Nanobody variants against a Rothia ArsR family regulator

The starting design was a 122-residue nanobody (VHH) modelled against an ArsR family transcriptional regulator from Rothia, or possibly one domain of it. All structures and effects here are computed predictions, and real binding may differ.

Target sequence: MKPVEDQSPEVLAAVYSFGNALRLAIIRRLQDGPKFRAEIIGDLDVSWTSASHQLQYLREQGLVIAEQVPGVGRPVRYSLDPERVDEVLQAFLAYFRGDSLDAP

Starting nanobody: QVQLQESGGGLVQAGGSLRLSCAASGSISNIKNTGWYRQAPGKEREFVATISSRGRTVYADSVKGRFTISRDNAKNTVYLQMNSLKPEDTAVYYCAVKGLIDPEDLLYTTYWGQGTQVTVSS

Co-folded model of the target and the binder:
Amino acid sequence: MKPVEDQSPEVLAAVYSFGNALRLAIIRRLQDGPKFRAEIIGDLDVSWTSASHQLQYLREQGLVIAEQVPGVGRPVRYSLDPERVDEVLQAFLAYFRGDSLDAP
Amino acid sequence: QVQLQESGGGLVQAGGSLRLSCAASGSISNIKNTGWYRQAPGKEREFVATISSRGRTVYADSVKGRFTISRDNAKNTVYLQMNSLKPEDTAVYYCAVKGLIDPEDLLYTTYWGQGTQVTVSS
């Protein structure tokens, strides 16, 4: 049975999250800490709808946490989940390198 | 709804120790992390420590090596062991839980306790 079938949910999360330029840019911008959507979009040339879809995908993978914070309109702030980011990255690297060992 | 009850605060001399407790009740599933924050008079609330559902801990630089956060899942309780206390640790300490508002929307919020006073005399 071949390497494609060894792709865990974490490996696939890496492929579709890190392998997409807009999603990767969102992840990169969140490395500095929590941000509101407008702060994440900033000077990226993307629509509000496209940004919302990409954020939703990253949230579904557990990479991004959306938190409702106090304020007018119940604003939502986004951050990375560092444990999930590390888990996904480490699974990807192990798969990419051909490492079949049970990692800790 | 999550309800948080802090305890363990009080007056202690510099160099002393205190152990704060945060007992959680209500709909406490899907907690992302639990943490401690503090607020001294006239200052903004600041981060102290967090522990994730998987046990990862993070500490503010000002407390590393002196404070330890831990969890007792059987009691739904998180602790902050504070050693080598200094007068600048004087503050109201708040327990905070980042928990899921709506599982379908994957939306979180922070629930806060009422706070417990810690006073460190010189």
């Amino acid at each position: 049975m071949k390497p494609v079938e060894d792709q865990s949910p974490e490996v696939l999360a890496a492929v579709y999250s890190f392998g997409n330029a807009l999603r990767l840019a969102i992840i990169r911008r969140l490395q500095d800490g929590p941000k509101f959507r407008a702060e994440i979009i900033g000077d990226l040339d993307v629509s509000w709808t496209s940004a919302s879809h990409q954020l939703q995908y990253l949230r579904e993978q557990g990479l991004v946490i959306a938190e409702q914070v106090p304020g007018v309109g119940r604003p939502v702030r986004y951050s990375l989940d560092p444990e999930r980011v590390d888990e996904v990255l480490q699974a990807f690297l192990a798969y990419f390198r051909g490492d079949s060992l049970d990692a800790p | 709804q999550v309800q948080l009850q802090e305890s363990g605060g009080g007056l202690v001399q510099a160099g002393g120790s205190l152990r704060l407790s945060c007992a959680a009740s209500g709909s406490i599933s899907n907690i992302k992390n639990t943490g401690w924050y503090r607020q001294a008079p006239g200052k903004e609330r600041e981060f102290v420590a967090t522990i994730s559902s998987r046990g990862r801990t993070v500490y503010a630089d000002s407390v590393k090596g002196r404070f330890t956060i831990s969890r007792d899942n059987a009691k739904n309780t998180v602790y902050l062991q504070m050693n080598s206390l200094k007068p600048e640790d004087t503050a109201v300490y708040y327990c905070a839980v980042k928990g899921l508002i709506d599982p379908e929307d994957l939306l979180y919020t922070t629930y806060w306790g009422q706070g417990t006073q810690v006073t460190v005399s010189s």

Residues are numbered sequentially along each chain, without an antibody numbering scheme. The nanobody's CDR3 lay along the target strand from Ile65 to Gln68, with Tyr108 pairing backbone to backbone, and also reached the helix carrying the target's Arg59 and Glu60. CDR1 and CDR2 faced an acidic stretch of the target that included Asp81, Glu83 and Glu87. This design was the first lead, and each variant was built on the current lead and compared with it.

Variant 1 was I101R + D105E, both in CDR3. Ile101 had packed on the target's Gln68, and the backbone of Asp105 had hydrogen-bonded to the target's Arg59. The pair was predicted to impair binding severely. No reliable pose emerged, so there were no new contacts to read. The loop may have been unsettled by either longer side chain.

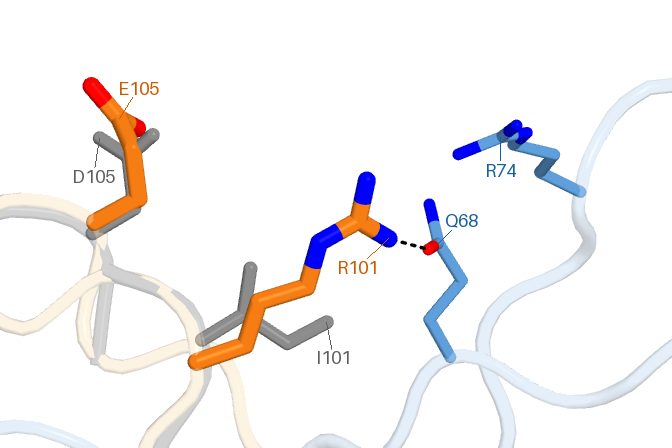
I101R + D105E near the target's Gln68 and Arg74, with old side chains in gray, new ones in orange and target residues in blue. The close-ups each come from a single predicted structure, whose polar contacts are dashed; only those that persist from model to model count as bonds in the text.

Variant 2 was S52G + L107N. Ser52 in CDR2 had hydrogen-bonded to the target's Glu83, while Leu107 in CDR3 had rested on the target's Ala66, Glu67, Gln68 and Val76. For binding, the pair was predicted to be highly detrimental. The nanobody could not be placed with confidence. Glycine has no hydroxyl to offer and asparagine is a poor substitute for a greasy side chain, so either swap could have been responsible.

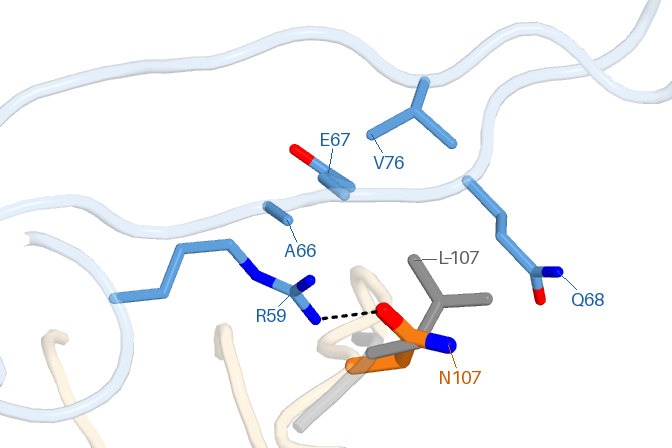
L107N beside the target's Arg59, Ala66, Glu67, Gln68 and Val76.

Variant 3 was K32D + G99I + L106G + Y108F. Lys32 in CDR1 had packed on the target's Ile65 and formed a salt bridge with its Asp81. In CDR3, Gly99 had no steady contact, Leu106 touched the target's Arg59 and Glu60, and Tyr108 paired with the strand. Versus the current lead, this was expected to be a far weaker binder. Its pose was uncertain. One suspect was the aspartate, which would bring a negative charge toward the target's Asp81.

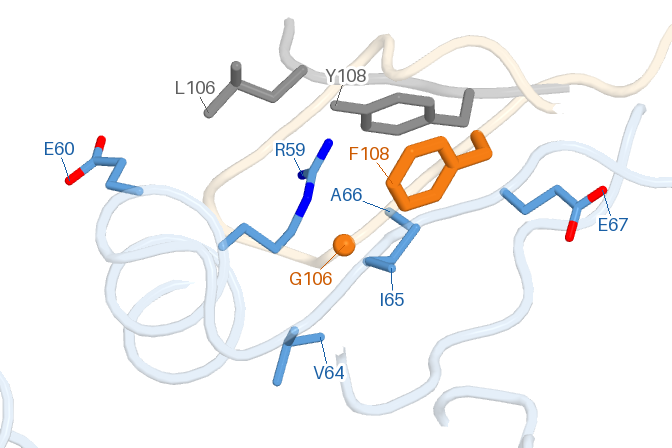
Y108F and L106G laid onto the earlier design's pose, near the target's Arg59, Glu60 and Val64 to Glu67.

Variant 4 was K32N + S52A + R56G + K98L. Lys32 and Ser52 had engaged the target's Asp81 and Glu83, respectively. Arg56 in CDR2 had packed on the target's Pro82 and Glu83, and Lys98 in CDR3 had formed a salt bridge with its Glu67. The computed binding outlook was negative. No dependable pose was found. Stripping the side chains that faced the acidic stretch may have been costly, though no swap was isolated.

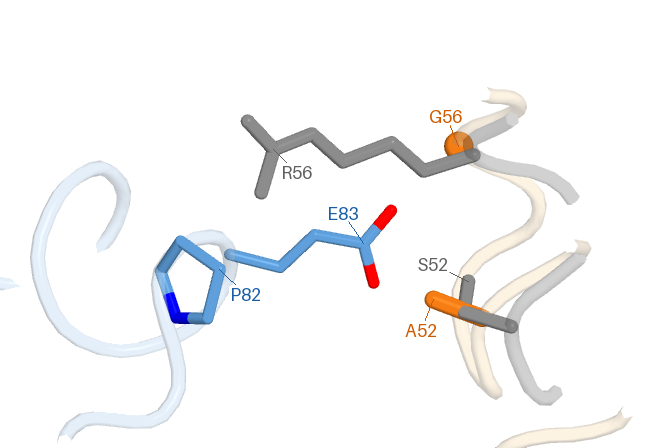
R56G and S52A beside the target's Pro82 and Glu83.

Variant 5 was D105P, at the CDR3 residue whose backbone had bonded to the target's Arg59. Predicted affinity decreased sharply, and the complex had no trustworthy pose. Proline restricts the backbone, so it may have prevented the loop from taking the shape this contact needed.

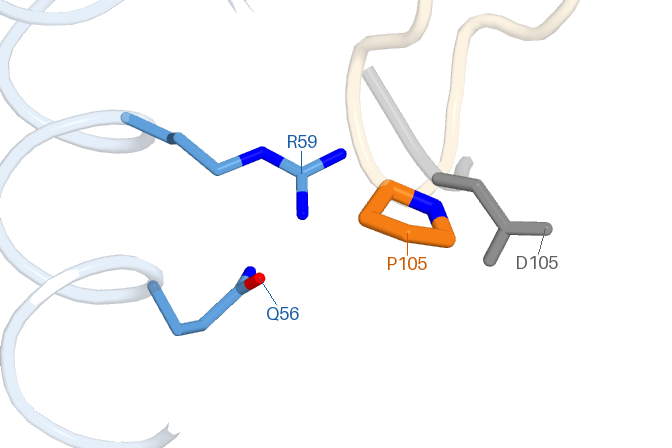
D105P near the target's Gln56 and Arg59.

Variant 6 was D105E + L106K + L107R + Y108H. This run of CDR3 had spanned the target from Arg59 and Glu60 to the strand. The modelled interaction suffered badly. With no convincing pose, the cause stayed open, but a charged residue at 107 and a smaller, more polar ring at 108 plausibly weakened packing on the strand.

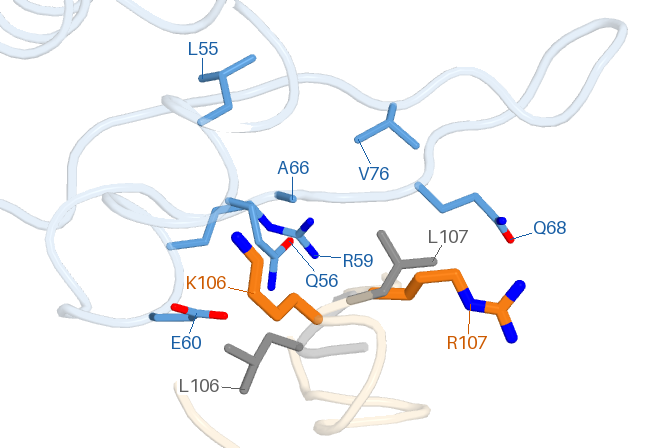
L107R and L106K laid onto the earlier design's pose, near the target's Arg59, Glu60, Ala66, Gln68 and Val76.

Variant 7 was S53N + V58I + K98L + E104D. Lys98 had formed the salt bridge with the target's Glu67, while Ser53 and Val58 in CDR2 and Glu104 in CDR3 had no steady contact. The set was predicted to improve binding, and it became the current lead. Leu98 packed on the target's Ile65 and Glu67, and the other new residues still made no steady contact. Nonpolar packing may have suited this spot better than an ion pair that competes with water. However, K98L was never tested alone and had also been part of variant 4.

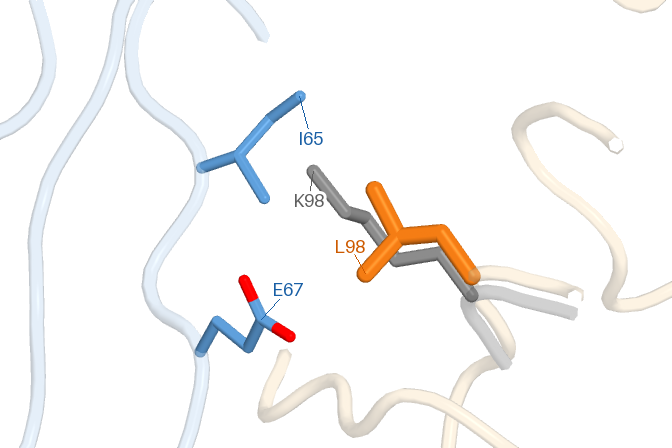
K98L beside the target's Ile65 and Glu67.

Variant 8 was K32N + L106N + L107Y + Y108R. Lys32 had held the salt bridge to the target's Asp81, Leu106 had touched its Arg59 and Glu60, and Leu107 and Tyr108 had covered the strand. The combination was predicted to be very detrimental to binding. No clear pose emerged. Losing the lysine's charge and reshaping the strand-facing residues were both plausible causes.

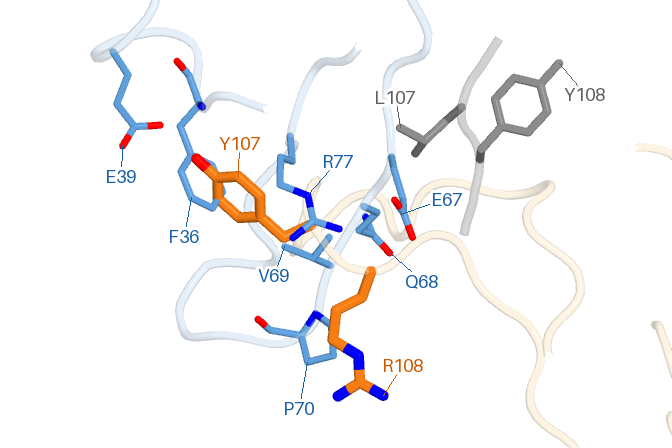
L107Y and Y108R laid onto the earlier design's pose, near the target's Phe36, Glu39, Glu67 to Pro70 and Arg77.

Variant 9 was K32L. Lys32 had packed on the target's Ile65 and Asp81 and formed a salt bridge with the latter. Versus the current lead, this was predicted to be the weaker binder. Leu32 kept the Ile65 contact but lost the bridge. Elsewhere, framework Phe47 gained the target's Asp32 to Pro34 loop, while the nanobody's Arg54, Leu106 and Leu107 lost contacts with the target's Glu87, Glu60 and Val76, respectively. The positive charge at 32 seemed to matter, consistent with the aspartate and asparagine variants.

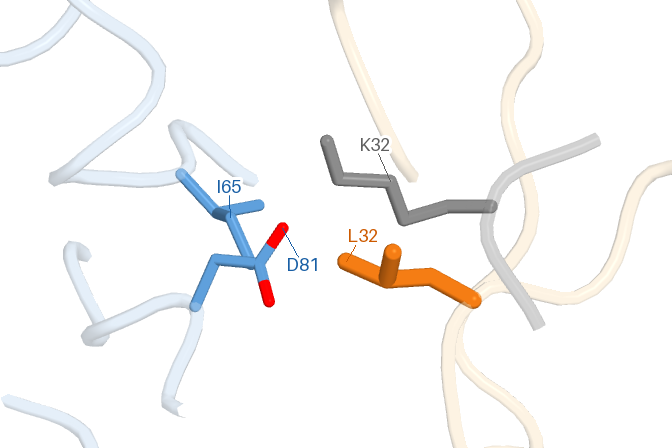
K32L beside the target's Ile65 and Asp81.

Variant 10 was L106F + L107Y + Y108R + T109R. Residues 106 to 108 had run from the target's Arg59 onto the strand, and Thr109 had hydrogen-bonded to the backbone of the target's Gln68. The predicted binding outlook was strongly negative. The pose could not be resolved. As in variant 8, L107Y and Y108R came together, and this much change may have disrupted the strand pairing.

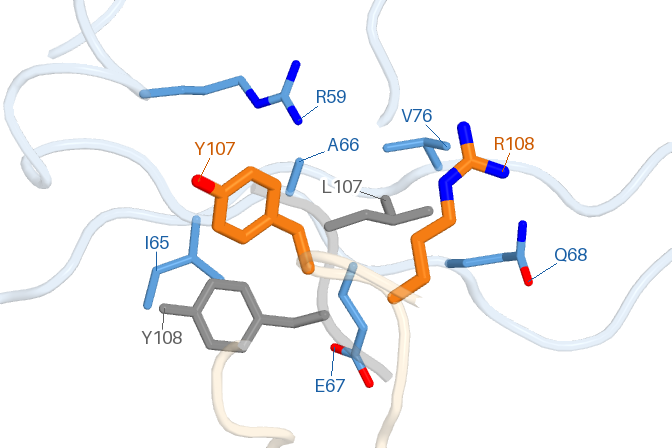
L107Y and Y108R laid onto the earlier design's pose, near the target's Arg59, Ile65 to Gln68 and Val76.

Variant 11 was L106R. Leu106 had packed on the target's Glu60 and bonded through its backbone to the target's Arg59. Predicted affinity increased, making this the current lead. Arg106 only grazed the target's Arg59, Glu60, Gly62 and Ala66. Framework Tyr37 gained the target's Arg77, and Phe47 gained its Gly33 and Pro34, while the Arg54 bridge to the target's Glu87 and the Leu107 contact with its Val76 disappeared. A positive charge may suit this acidic target, but the local contacts did not explain the gain.

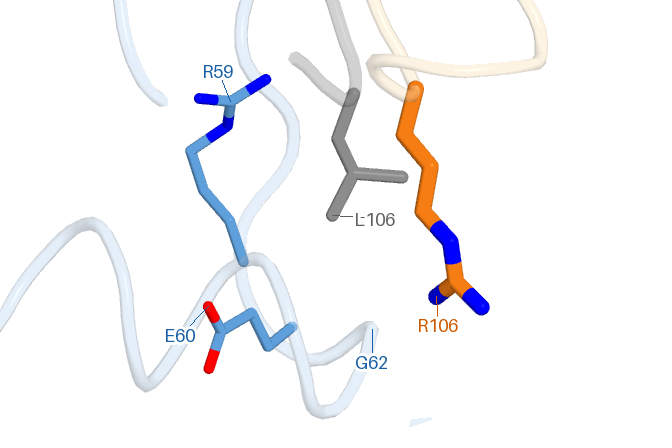
L106R near the target's Arg59, Glu60 and Gly62.

Variant 12 was T50I, at a CDR2 position with no steady target contact. The modelled interaction was essentially unaffected, so the lead stayed the same. Ile50 reached the target's Pro82, while the nanobody's Tyr37 lost the target's Arg77. The gain and loss may have offset each other.

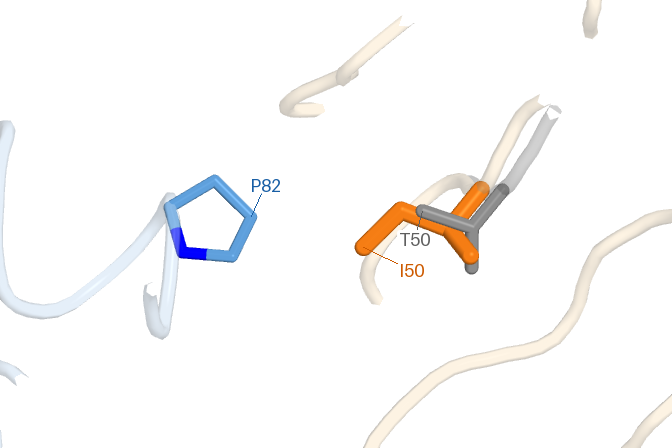
T50I beside the target's Pro82.

Variant 13 was T50I + G99I. Neither Thr50 nor Gly99 had touched the target steadily. The pair was predicted to improve binding, and this variant became the current lead. Ile50 again packed on the target's Pro82, and Arg106 gained a backbone hydrogen bond to its Arg59. Since T50I alone was neutral, the gain pointed to G99I, alone or in concert with it. Ile99 made no steady contact, but replacing a flexible glycine may have steadied CDR3, a benefit that the other swaps in variant 3 could have masked.

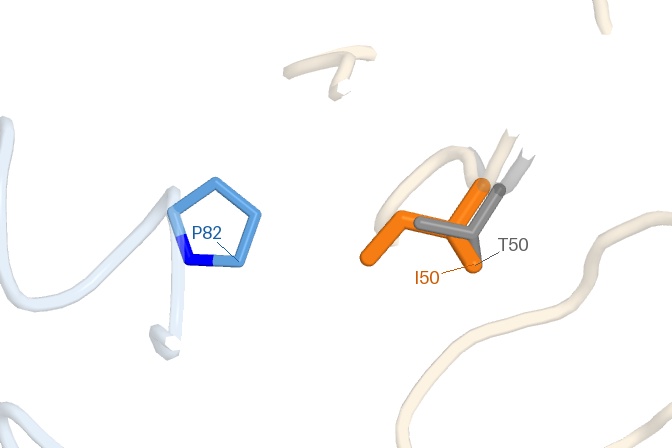
T50I next to the target's Pro82.

Variant 14 was R56F + I58F + R106Y + L107Y. In the current lead, Arg56 had formed a salt bridge with the target's Asp86, and Ile58 had packed on its Asp32 and Pro82. Arg106 had bonded to the target's Arg59, and Leu107 had rested on its Ala66 and Gln68. The swaps were predicted to be highly detrimental to binding. Phe56 kept its packing without the bridge, Phe58 lost the target's Asp32, and Tyr106 made only glancing contact. The nanobody's Phe47 also left the target's Asp32 to Pro34 loop. These losses apparently outweighed a Tyr107 contact with the target's Val76 and new Arg54 bridges to its Glu83 and Glu87.

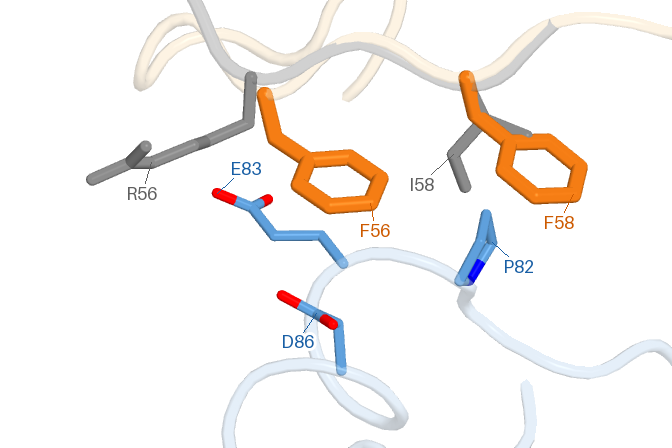
R56F and I58F near the target's Pro82, Glu83 and Asp86, with the old binder laid onto the new pose.

Variant 15 was I58Y. Ile58 had sat against the target's Asp32 and Pro82. Versus the current lead, this was expected to be a much weaker binder. Tyr58 touched the target's Leu80 and Pro82, but Ile50 lost its Pro82 contact and Arg106 lost its backbone bond to the target's Arg59. The ring was likely too bulky and shifted the fit.

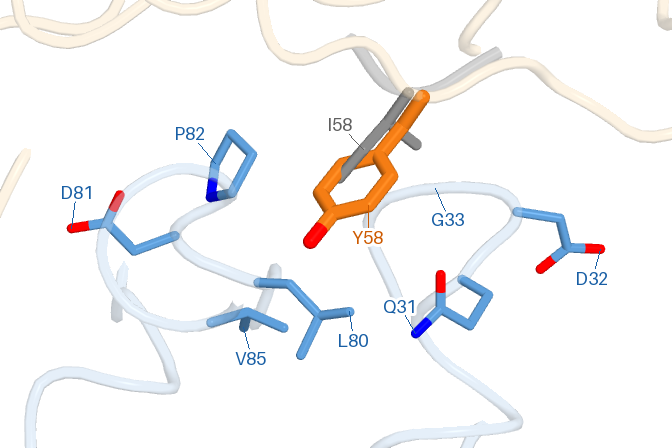
I58Y among the target's Gln31 to Gly33, Leu80 to Pro82 and Val85.

Variant 16 was I58V, at the same position between the target's Asp32 and Pro82. The computed binding outlook was negative. Val58 kept Pro82 but no longer reached Asp32. With valine apparently too short and aromatic rings too large, isoleucine seemed to fit best.

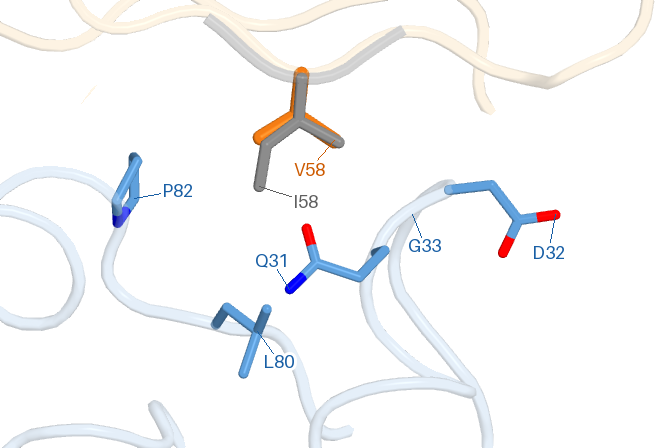
I58V near the target's Gln31 to Gly33, Leu80 and Pro82.

Variant 17 was R54L + Y108F. Arg54 in CDR2 had packed on the target's Glu83 and bonded to it through the backbone. Tyr108 had packed on the target's Ile65 and paired with its Ala66 and Gln68. Predicted affinity was roughly maintained, and the lead was kept. Both new residues preserved those contacts, though Arg106 lost its backbone bond to the target's Arg59. Neither the arginine's charge at 54 nor the tyrosine's hydroxyl appeared essential.

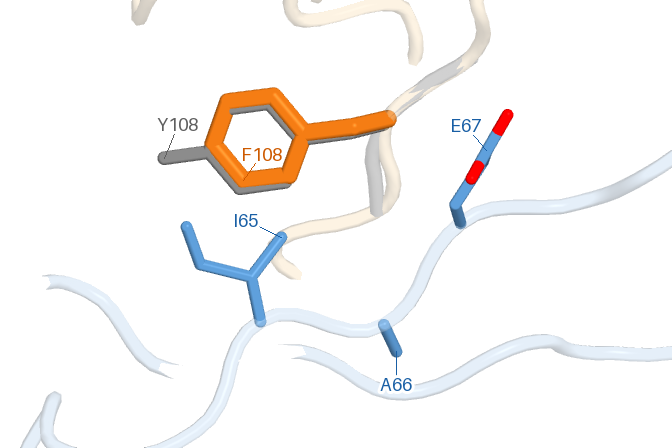
Y108F beside the target's Ile65, Ala66 and Glu67.

The best design overall was variant 13, carrying T50I + S53N + V58I + K98L + G99I + E104D + L106R. It had a confidently modelled interface and was predicted to bind far better than the start.

Final nanobody: QVQLQESGGGLVQAGGSLRLSCAASGSISNIKNTGWYRQAPGKEREFVAIISNRGRTIYADSVKGRFTISRDNAKNTVYLQMNSLKPEDTAVYYCAVLILIDPDDRLYTTYWGQGTQVTVSS

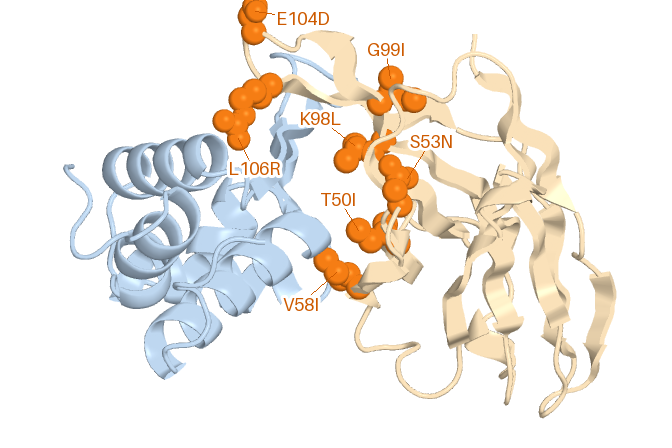
The final complex, with the target in pale blue, the nanobody in pale orange and side chains that differ from the start as orange spheres.

The predictions favored a CDR3 that paired with the target's Ile65 to Gln68 strand, using leucine at 107, an aromatic ring at 108 and hydrogen-bonding threonines at 109 and 110. Leucine at 98 fitted alongside, and isoleucine at 99 and arginine at 106 appeared to help. On the target's acidic stretch, the favored design placed Lys32 at Asp81, Ser52 at Glu83 and Arg56 at Asp86, although only the lysine was tested alone. Isoleucines at 50 and 58 covered the target's Pro82, with framework Tyr37 and Phe47 extending the interface.

The predictions argued against losing the positive charge at 32, putting proline at 105, or using either valine or an aromatic ring at 58. Every variant that replaced Leu107 along with other residues was also predicted to bind far more weakly, so broad changes to that part of CDR3 were disfavored.